# Designing a nanobody against a DUF4258 domain-containing protein

The target is a DUF4258 domain-containing protein from Planctomycetota.

Target sequence: MPWYEFVWNDEIVNHLAEHGVTQDEFEDVLTNGDPDMAAQSRSSDRLIQFGETAEGRRLACVYEMIDDITVLPTTAYDID

Starting nanobody, numbered sequentially along the chain: EVQLVESGGGLVQAGGSLRLSCVASGITIGNLAMAWYRQPPGNERDWVATILRDLILYADSVKGRFTVSRDNAKNTLYLQMNSLEPEDTATYYCWDYNHFIWGQGTLVTVSS

Here is the predicted structure of the unmutated complex.
């Protein structure tokens, strides 16, 4: 299990809710997602983790890393 | 049935260019989340680039040299590869995150 800390504020939570995505779903994808199904590079501010929630929802979760373990969520999309 | 078919690979000199194509059938690629991966001979498959909606991300090793685009009229994803180096030698695969489909791959060999 990855050791992530997530930065959540009302603005980010409300933004994800507009996409119908909860904080738990976002965290599930980042924690449990297949690292081979990620788009991650040091030259990009934004990173993508693809994965499935516990309910079988498939998401693309877009985030930034503030430091080695701290995640700033930015948006998410259903990819069904 | 859904298929992805890569083409455009071949032998090219260092510093040269190639454009790879990934033609989809059985699905419309539209706004699908898709990627290019490559597998160097005898090595694991490496991520090259991903397109998600309007967001396009590149691996550090190819940024500035490779460009992803798609042509919905031809149902085709492209990888334009410029300034090729011998380390770019690999079989290149197209990937569909929505349907979990790999193509069969196209071999690119970059000689010095």
């Amino acid at each position: 299990m990855p050791w992530y800390e997530f930065v959540w504020n009302d603005e980010i939570v409300n933004h994800l809710a507009e996409h119908g995505v909860t904080q738990d779903e976002f965290e599930d994808v980042l924690t449990n997602g297949d690292p081979d199904m990620a788009a991650q590079s040091r030259s990009s501010d934004r990173l993508i983790q693809f994965g499935e929630t516990a309910e079988g929802r498939r998401l693309a979760c877009v985030y930034e890393m503030i430091d080695d373990i701290t995640v700033l969520p930015t948006t998410a999309y259903d990819i069904d | 049935e859904v298929q992805l078919v890569e083409s455009g690979g071949g032998l090219v000199q260092a510093g040269g260019s190639l454009r790879l194509s990934c033609v989809a059938s059985g699905i419309t690629i539209g706004n699908l989340a898709m990627a290019w991966y490559r597998q160097p001979p005898g090595n694991e498959r490496d991520w090259v680039a991903t397109i998600l909606r309007d967001l396009i991300l590149y691996a550090d090793s190819v940024k500035g040299r490779f460009t992803v685009s798609r042509d919905n009229a031809k149902n085709t994803l492209y990888l334009q590869m410029n300034s090729l180096e011998p380390e770019d030698t690999a079989t290149y695969y197209c990937w569909d995150y929505n349907h979990f489909i790999w193509g069969q791959g196209t071999l690119v060999t970059v000689s010095s």

All structures and binding effects here are computed rather than measured, so they may be mistaken.

## Round 1

L52I with Y97W: keep or toss, binding-wise?

Prediction: Toss; modelled binding worsens sharply. In the starting binder, Leu52 of CDR2 nestles against the target's Ile48, Ala60 and Tyr77, while Tyr97 of CDR3 rests on target Met37 and Phe50. The double mutant cannot be placed reliably. Both replacements are hydrophobic, so shape may be the trouble, but this round cannot say at which position.

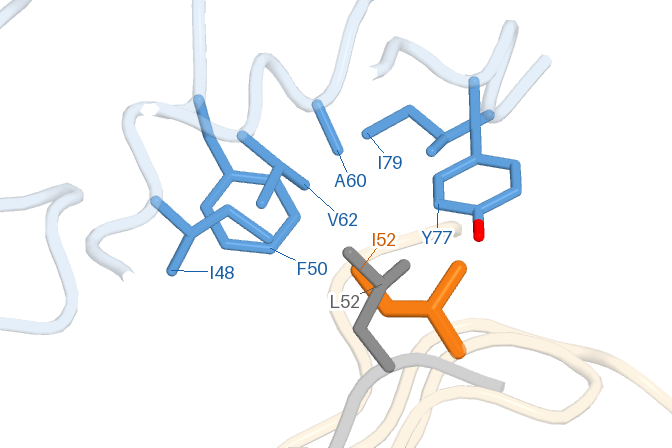
L52I, with the old side chain in gray, the new one in orange, and target residues including Ile48, Ala60 and Tyr77 in blue. Each close-up shows one of several predicted models, with close polar atoms joined by dashes; only those that persist from model to model count as bonds in the text.

## Round 2

What's the likely effect of L52N?

Prediction: Likely a large loss in binding. Asparagine is close to leucine in size, but it brings a polar amide to the target's greasy patch of Ile48, Ala60 and Tyr77. No dependable complex emerges, plausibly because burying an amide without hydrogen-bond partners is costly.

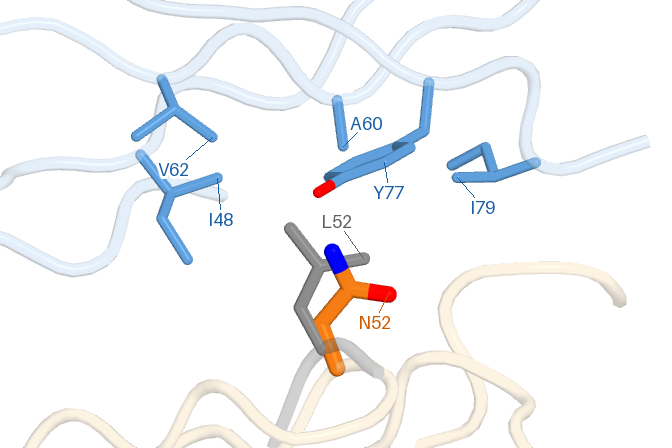
L52N laid onto the earlier design's pose, near target Ile48, Ala60 and Tyr77.

## Round 3

How would you rate N98F for binding?

Prediction: Very harmful, most likely. The binder's Asn98, in CDR3, hydrogen-bonds through its backbone to target Arg58. It also leans on target Ile79 and bonds to that residue's backbone. Phenylalanine keeps the Arg58 bond and touches target Ile79 and Asp80, but the Ile79 bond disappears and the binder shifts. Extra packing apparently cannot replace that polar link.

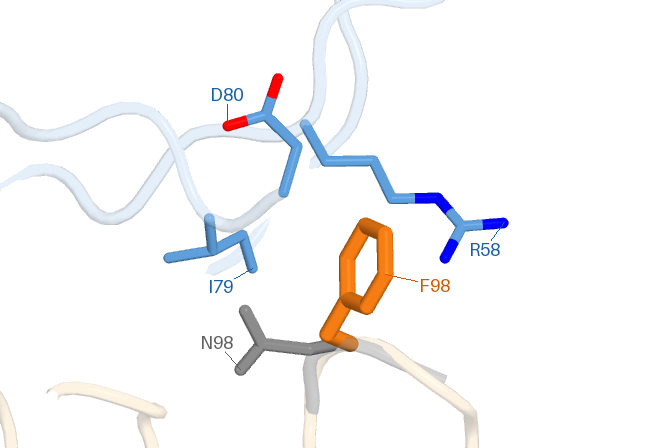
N98F beside target Arg58, Ile79 and Asp80.

## Round 4

Does the Y97W variant outperform the running best in binding the target?

Prediction: No; it is expected to underperform. Tryptophan meets target Met37 and Phe50 just as tyrosine does, and binder Asp60 even gains a hydrogen bond to target Ser41, so the contacts do not explain the loss. The drop is milder than in round 1, suggesting that L52I adds damage there.

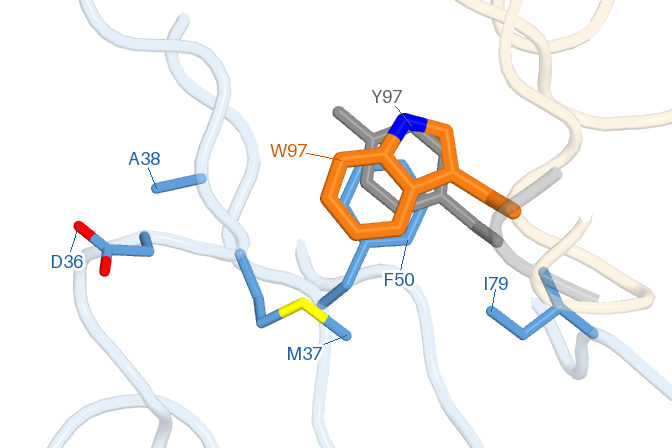
Y97W with target Met37, Phe50 and their neighbours.

## Round 5

What do Y97I and F100E together do to affinity for the target?

Prediction: They lower the computed affinity greatly. The binder gives up two CDR3 rings, Tyr97 against target Met37 and Phe50, and Phe100 against target Arg58. Glutamate might seem a natural partner for arginine, but there is no trustworthy bound arrangement to support that pairing. Either mutation could be responsible.

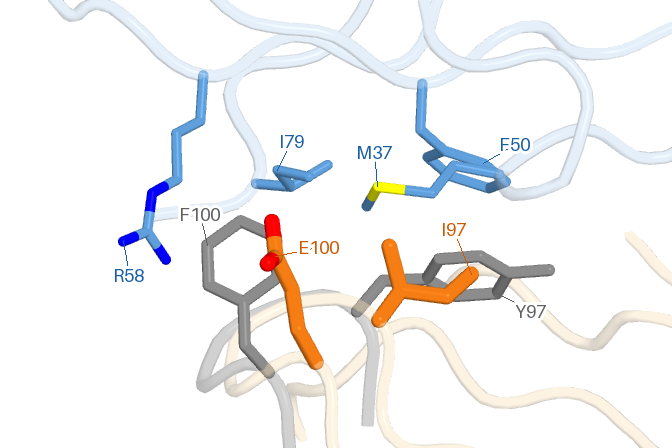
Y97I and F100E near target Met37, Phe50, Arg58 and Ile79.

## Round 6

For binding, should we keep or toss L52A?

Prediction: Toss; predicted binding falls steeply. Alanine is nonpolar, but its methyl group is probably too short to fill the space beside target Ile48, Ala60 and Tyr77, and the binder's placement becomes uncertain. Together with L52N, this suggests that the site needs both bulk and hydrophobicity.

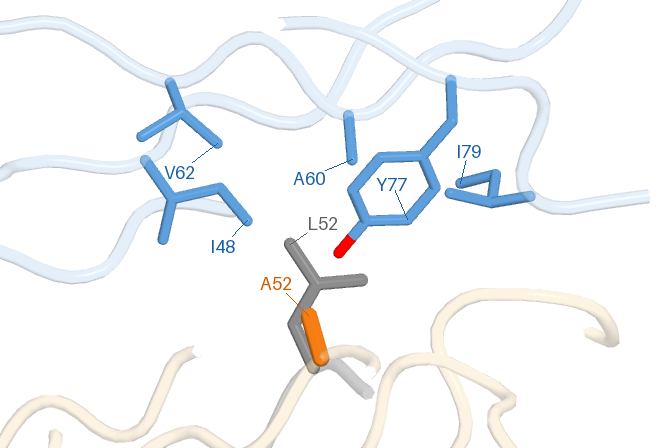
L52A facing target Ile48, Ala60 and Tyr77.

## Round 7

What's the likely effect of T50D with R53M?

Prediction: Likely a heavy loss in binding. In CDR2, binder Thr50 touches target Ala39 and Phe50, and binder Arg53 lies against target Tyr77. The variant has no convincing docked structure. A charged aspartate beside nonpolar residues is a reasonable suspect, though the two effects are not separated.

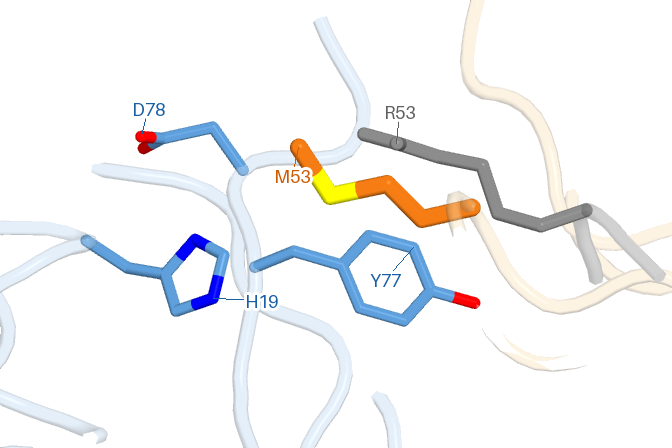
R53M near target His19, Tyr77 and Asp78.

## Round 8

How does R53L rate as a change to binding?

Prediction: Neutral, most likely. Leucine rests on target Tyr77 as arginine does, which suggests that this contact needs no positive charge. The starting design remains the running best.

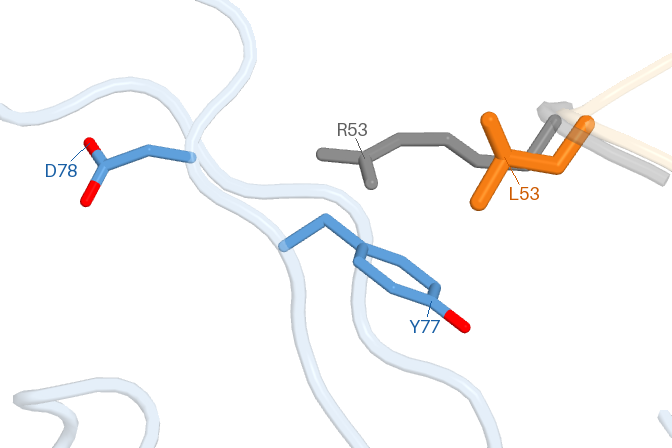
R53L beside target Tyr77 and Asp78.

## Round 9

Is it correct to say that the W95L variant binds better than the running best?

Prediction: Yes; it is predicted to outperform it, and W95L is carried forward. Leucine preserves this CDR3 position's contact with target Met37. Elsewhere, binder Arg45 gains a salt bridge to target Asp36, binder Lys63 adds a hydrogen bond to target Ser43, and binder Trp102 reaches Met37. Removing the bulky indole may let the surrounding surfaces settle closer.

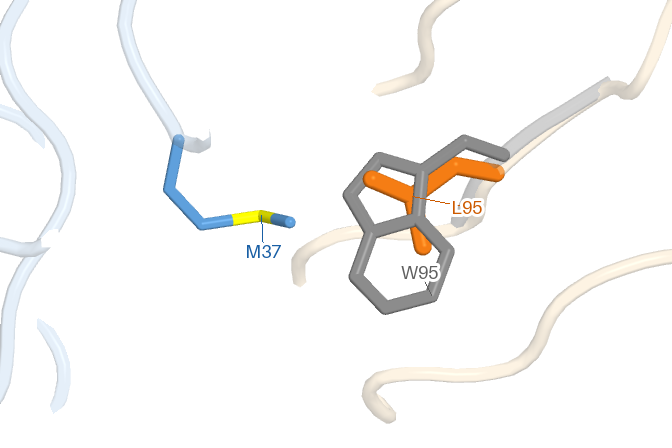
W95L against target Met37.

## Round 10

What does H99E do to affinity for the target?

Prediction: It lowers the modelled affinity drastically. The binder's His99, in CDR3, only grazes target Arg58, yet with glutamate there the complex cannot be modelled with confidence. So slight a contact does not explain the loss. As in round 5, an acid near an arginine is no guarantee of a useful salt bridge.

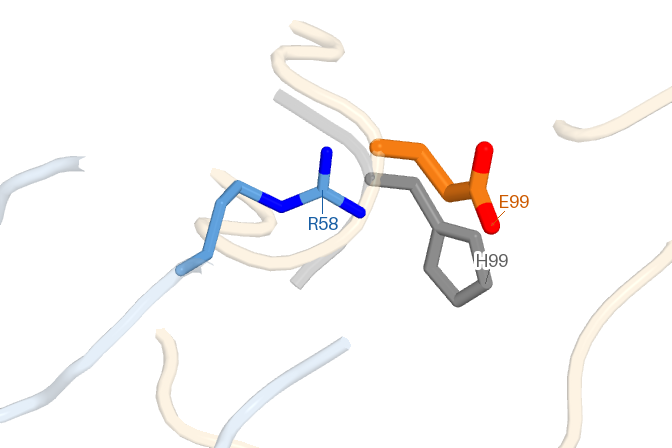
H99E laid onto the earlier design's pose, beside target Arg58.

## Round 11

R53F with L95F: keep or toss?

Prediction: Keep; computed binding improves, and the running best now carries Phe53 and Phe95. The partners are unchanged, with binder position 53 on target Tyr77 and position 95 on target Met37. Phenyl rings generally pack well against both tyrosine and methionine, which may account for the gain, but neither mutation can take the credit alone.

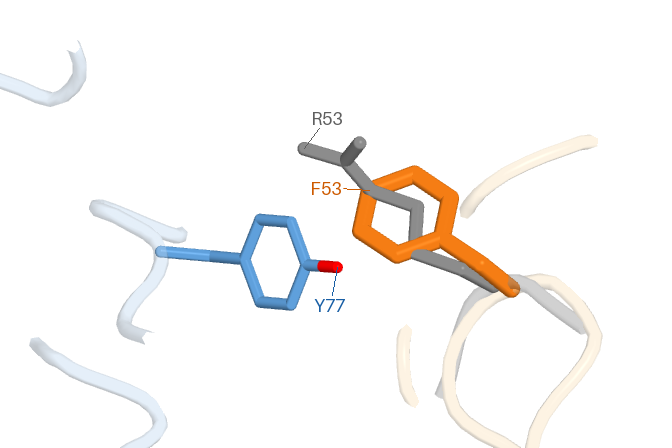
R53F against target Tyr77.

## Round 12

What effect should we expect from L57M with Y97W?

Prediction: Likely a large loss in binding. In CDR2, Met57 retains leucine's contacts with target Ala39, Leu47 and Ile48 and adds Arg46. Binder Trp97 still meets target Met37 and Phe50. However, the backbone bond from binder Tyr58 to target Ser41 breaks, binder Phe95 leaves Met37, and binder Asp60 trades packing against target Arg42 for a bond to Ser41. The new side chains seem to fit at their neighbours' expense.

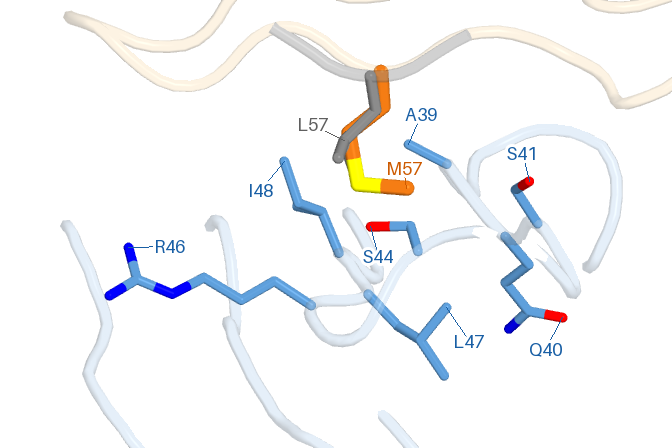
L57M among target Ala39, Arg46, Leu47 and Ile48.

## Round 13

How would you rate Y97I on its own?

Prediction: Harmful to binding, most likely. Isoleucine stays against target Phe50 and gains a backbone hydrogen bond to target Arg58, but it loses target Met37. Tyrosine's ring appears to span Met37 and Phe50 better. Reach cannot be everything, since tryptophan touches both and also falls short.

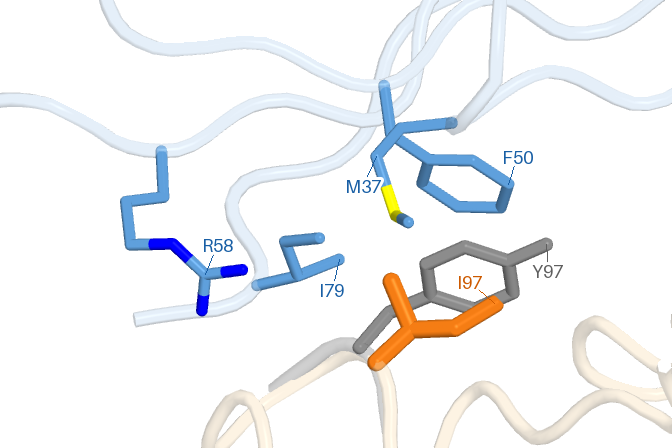
Y97I with target Met37, Phe50, Arg58 and Ile79.

## Round 14

Does the variant with F53K and F95W outperform the running best in binding?

Prediction: No; it is expected to underperform by a wide margin. Binder Lys53 still touches target Tyr77, and binder Trp95 still touches target Met37, so the contacts alone give no reason. The pair does nearly recreate the starting design, with a long cation at 53 and tryptophan at 95, and so plausibly undoes the earlier gains.

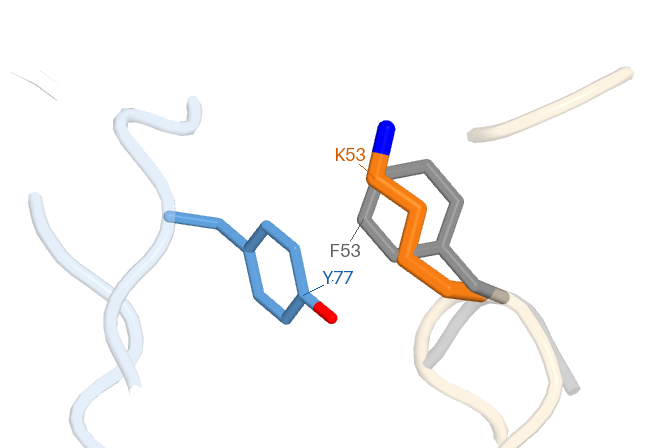
F53K beside target Tyr77.

## Round 15

What do T50V and L57Y do to affinity for the target?

Prediction: They lower the predicted affinity sharply. Binder Val50 keeps threonine's contacts with target Ala39 and Phe50. Binder Tyr57 holds target Ile48 and picks up Arg46, but lets go of Ala39 and Leu47. The binder's Leu52 and Leu55 both lose Ile48, and its Tyr58 loses the backbone bond to target Ser41. The larger ring may pry CDR2 away, although valine could contribute.

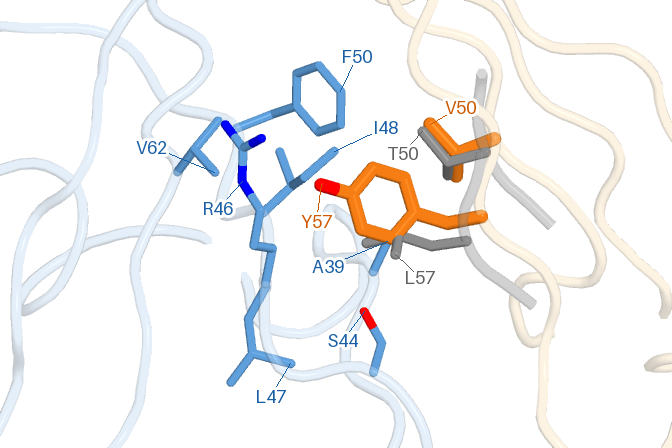
L57Y and T50V near target Ala39, Arg46, Leu47, Ile48 and Phe50.

## Round 16

Y97Q with H99Y: keep or toss, binding-wise?

Prediction: Toss; modelled binding is far weaker. Binder Gln97 touches target Phe50 and Ile79 and bonds through its backbone to Arg58, but misses Met37. Binder Tyr99, like histidine, merely brushes Arg58, and binder Leu52 slips off target Ala60. Losing the ring at 97 probably matters, but its share is unknown.

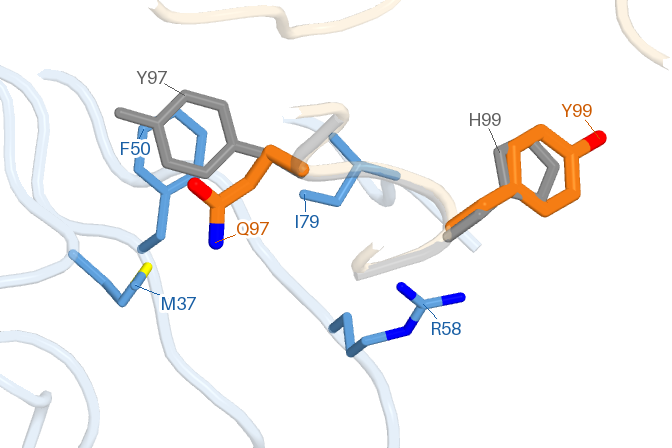
Y97Q and H99Y near target Met37, Phe50, Arg58 and Ile79.

## Round 17

What's the likely effect of Y58V with Y97I?

Prediction: Likely a severe loss in binding. Binder Ile97 again gives up target Met37 while bonding to target Arg58. In CDR2, Val58 lacks tyrosine's backbone bond to target Ser41. Binder Asn98 also stops packing against target Ile79, and binder Phe100 against Met37. The pair fares worse than Y97I alone, suggesting that a side chain can matter even where the backbone makes the bond.

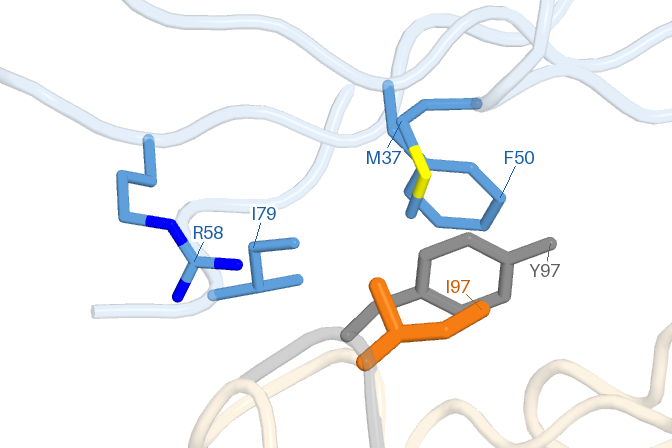
Y97I beside target Met37, Phe50, Arg58 and Ile79.

## Round 18

How does N98I rate for binding?

Prediction: Harmful, most likely. Isoleucine keeps the backbone bond to target Arg58 but loses both the hydrogen bond and the packing with target Ile79. Binder Tyr97 gains a backbone bond to Arg58, while binder Phe100 leaves target Met37. As with N98F, a hydrophobic side chain seems a poor substitute for the amide.

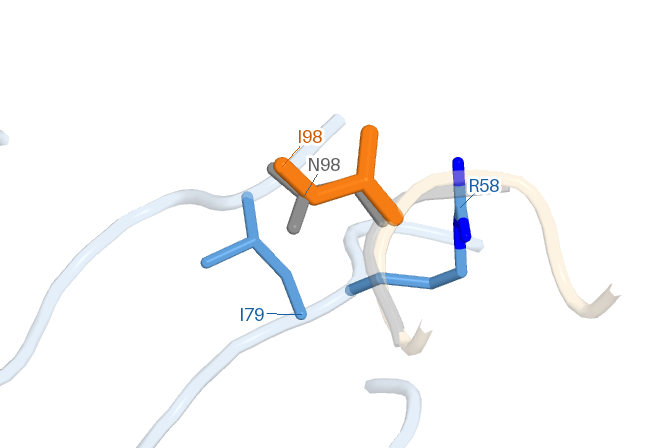
N98I with target Arg58 and Ile79.

## What this target wants from a binder

The overall best is the round 11 design, which differs from the start by R53F and W95F. It is predicted to bind far better than the start, and its interface is modelled with confidence.

Final sequence: EVQLVESGGGLVQAGGSLRLSCVASGITIGNLAMAWYRQPPGNERDWVATILFDLILYADSVKGRFTVSRDNAKNTLYLQMNSLEPEDTATYYCFDYNHFIWGQGTLVTVSS

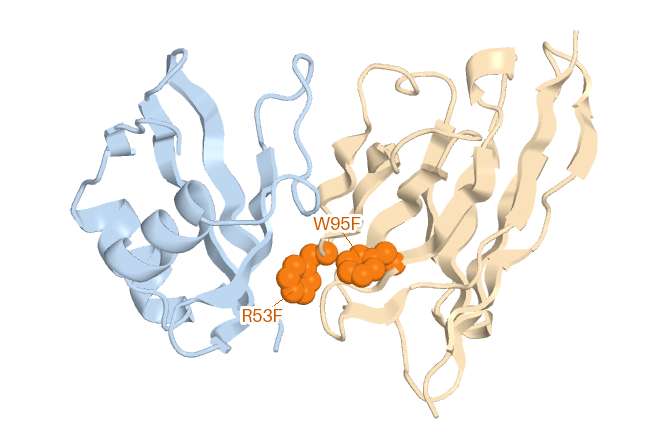
The whole final complex, with the target in pale blue, the binder in pale orange, and the R53F and W95F side chains as orange spheres.

In CDR2, the predictions favor closely fitted hydrophobic side chains over the target's strands. Leu52 has the clearest support, against target Ile48, Ala60 and Tyr77. The binder's Leu55 and Leu57 also cover Ile48, and its Thr50 meets target Ala39 and Phe50. Position 53 is more tolerant: arginine and leucine perform alike against Tyr77, and the best design uses phenylalanine.

In CDR3, they favor phenylalanine or leucine over tryptophan at 95, facing target Met37. They prefer tyrosine at 97, spanning target Met37 and Phe50, and asparagine at 98, bonding to the backbone of target Ile79.

Polar links surround this core. Binder Arg45 pairs with target Asp36, while binder Tyr58, Asp60 and Lys63 hold the target loop from Ser41 to Ser43.

The predictions argue against a small or polar residue at binder position 52, a hydrophobic one at 98, glutamate at 99, and every tested replacement of Tyr97. Acids at 50 or 100, longer or bulkier residues at 57, and valine at 50 or 58 also look unfavorable, though that evidence comes only from paired mutations.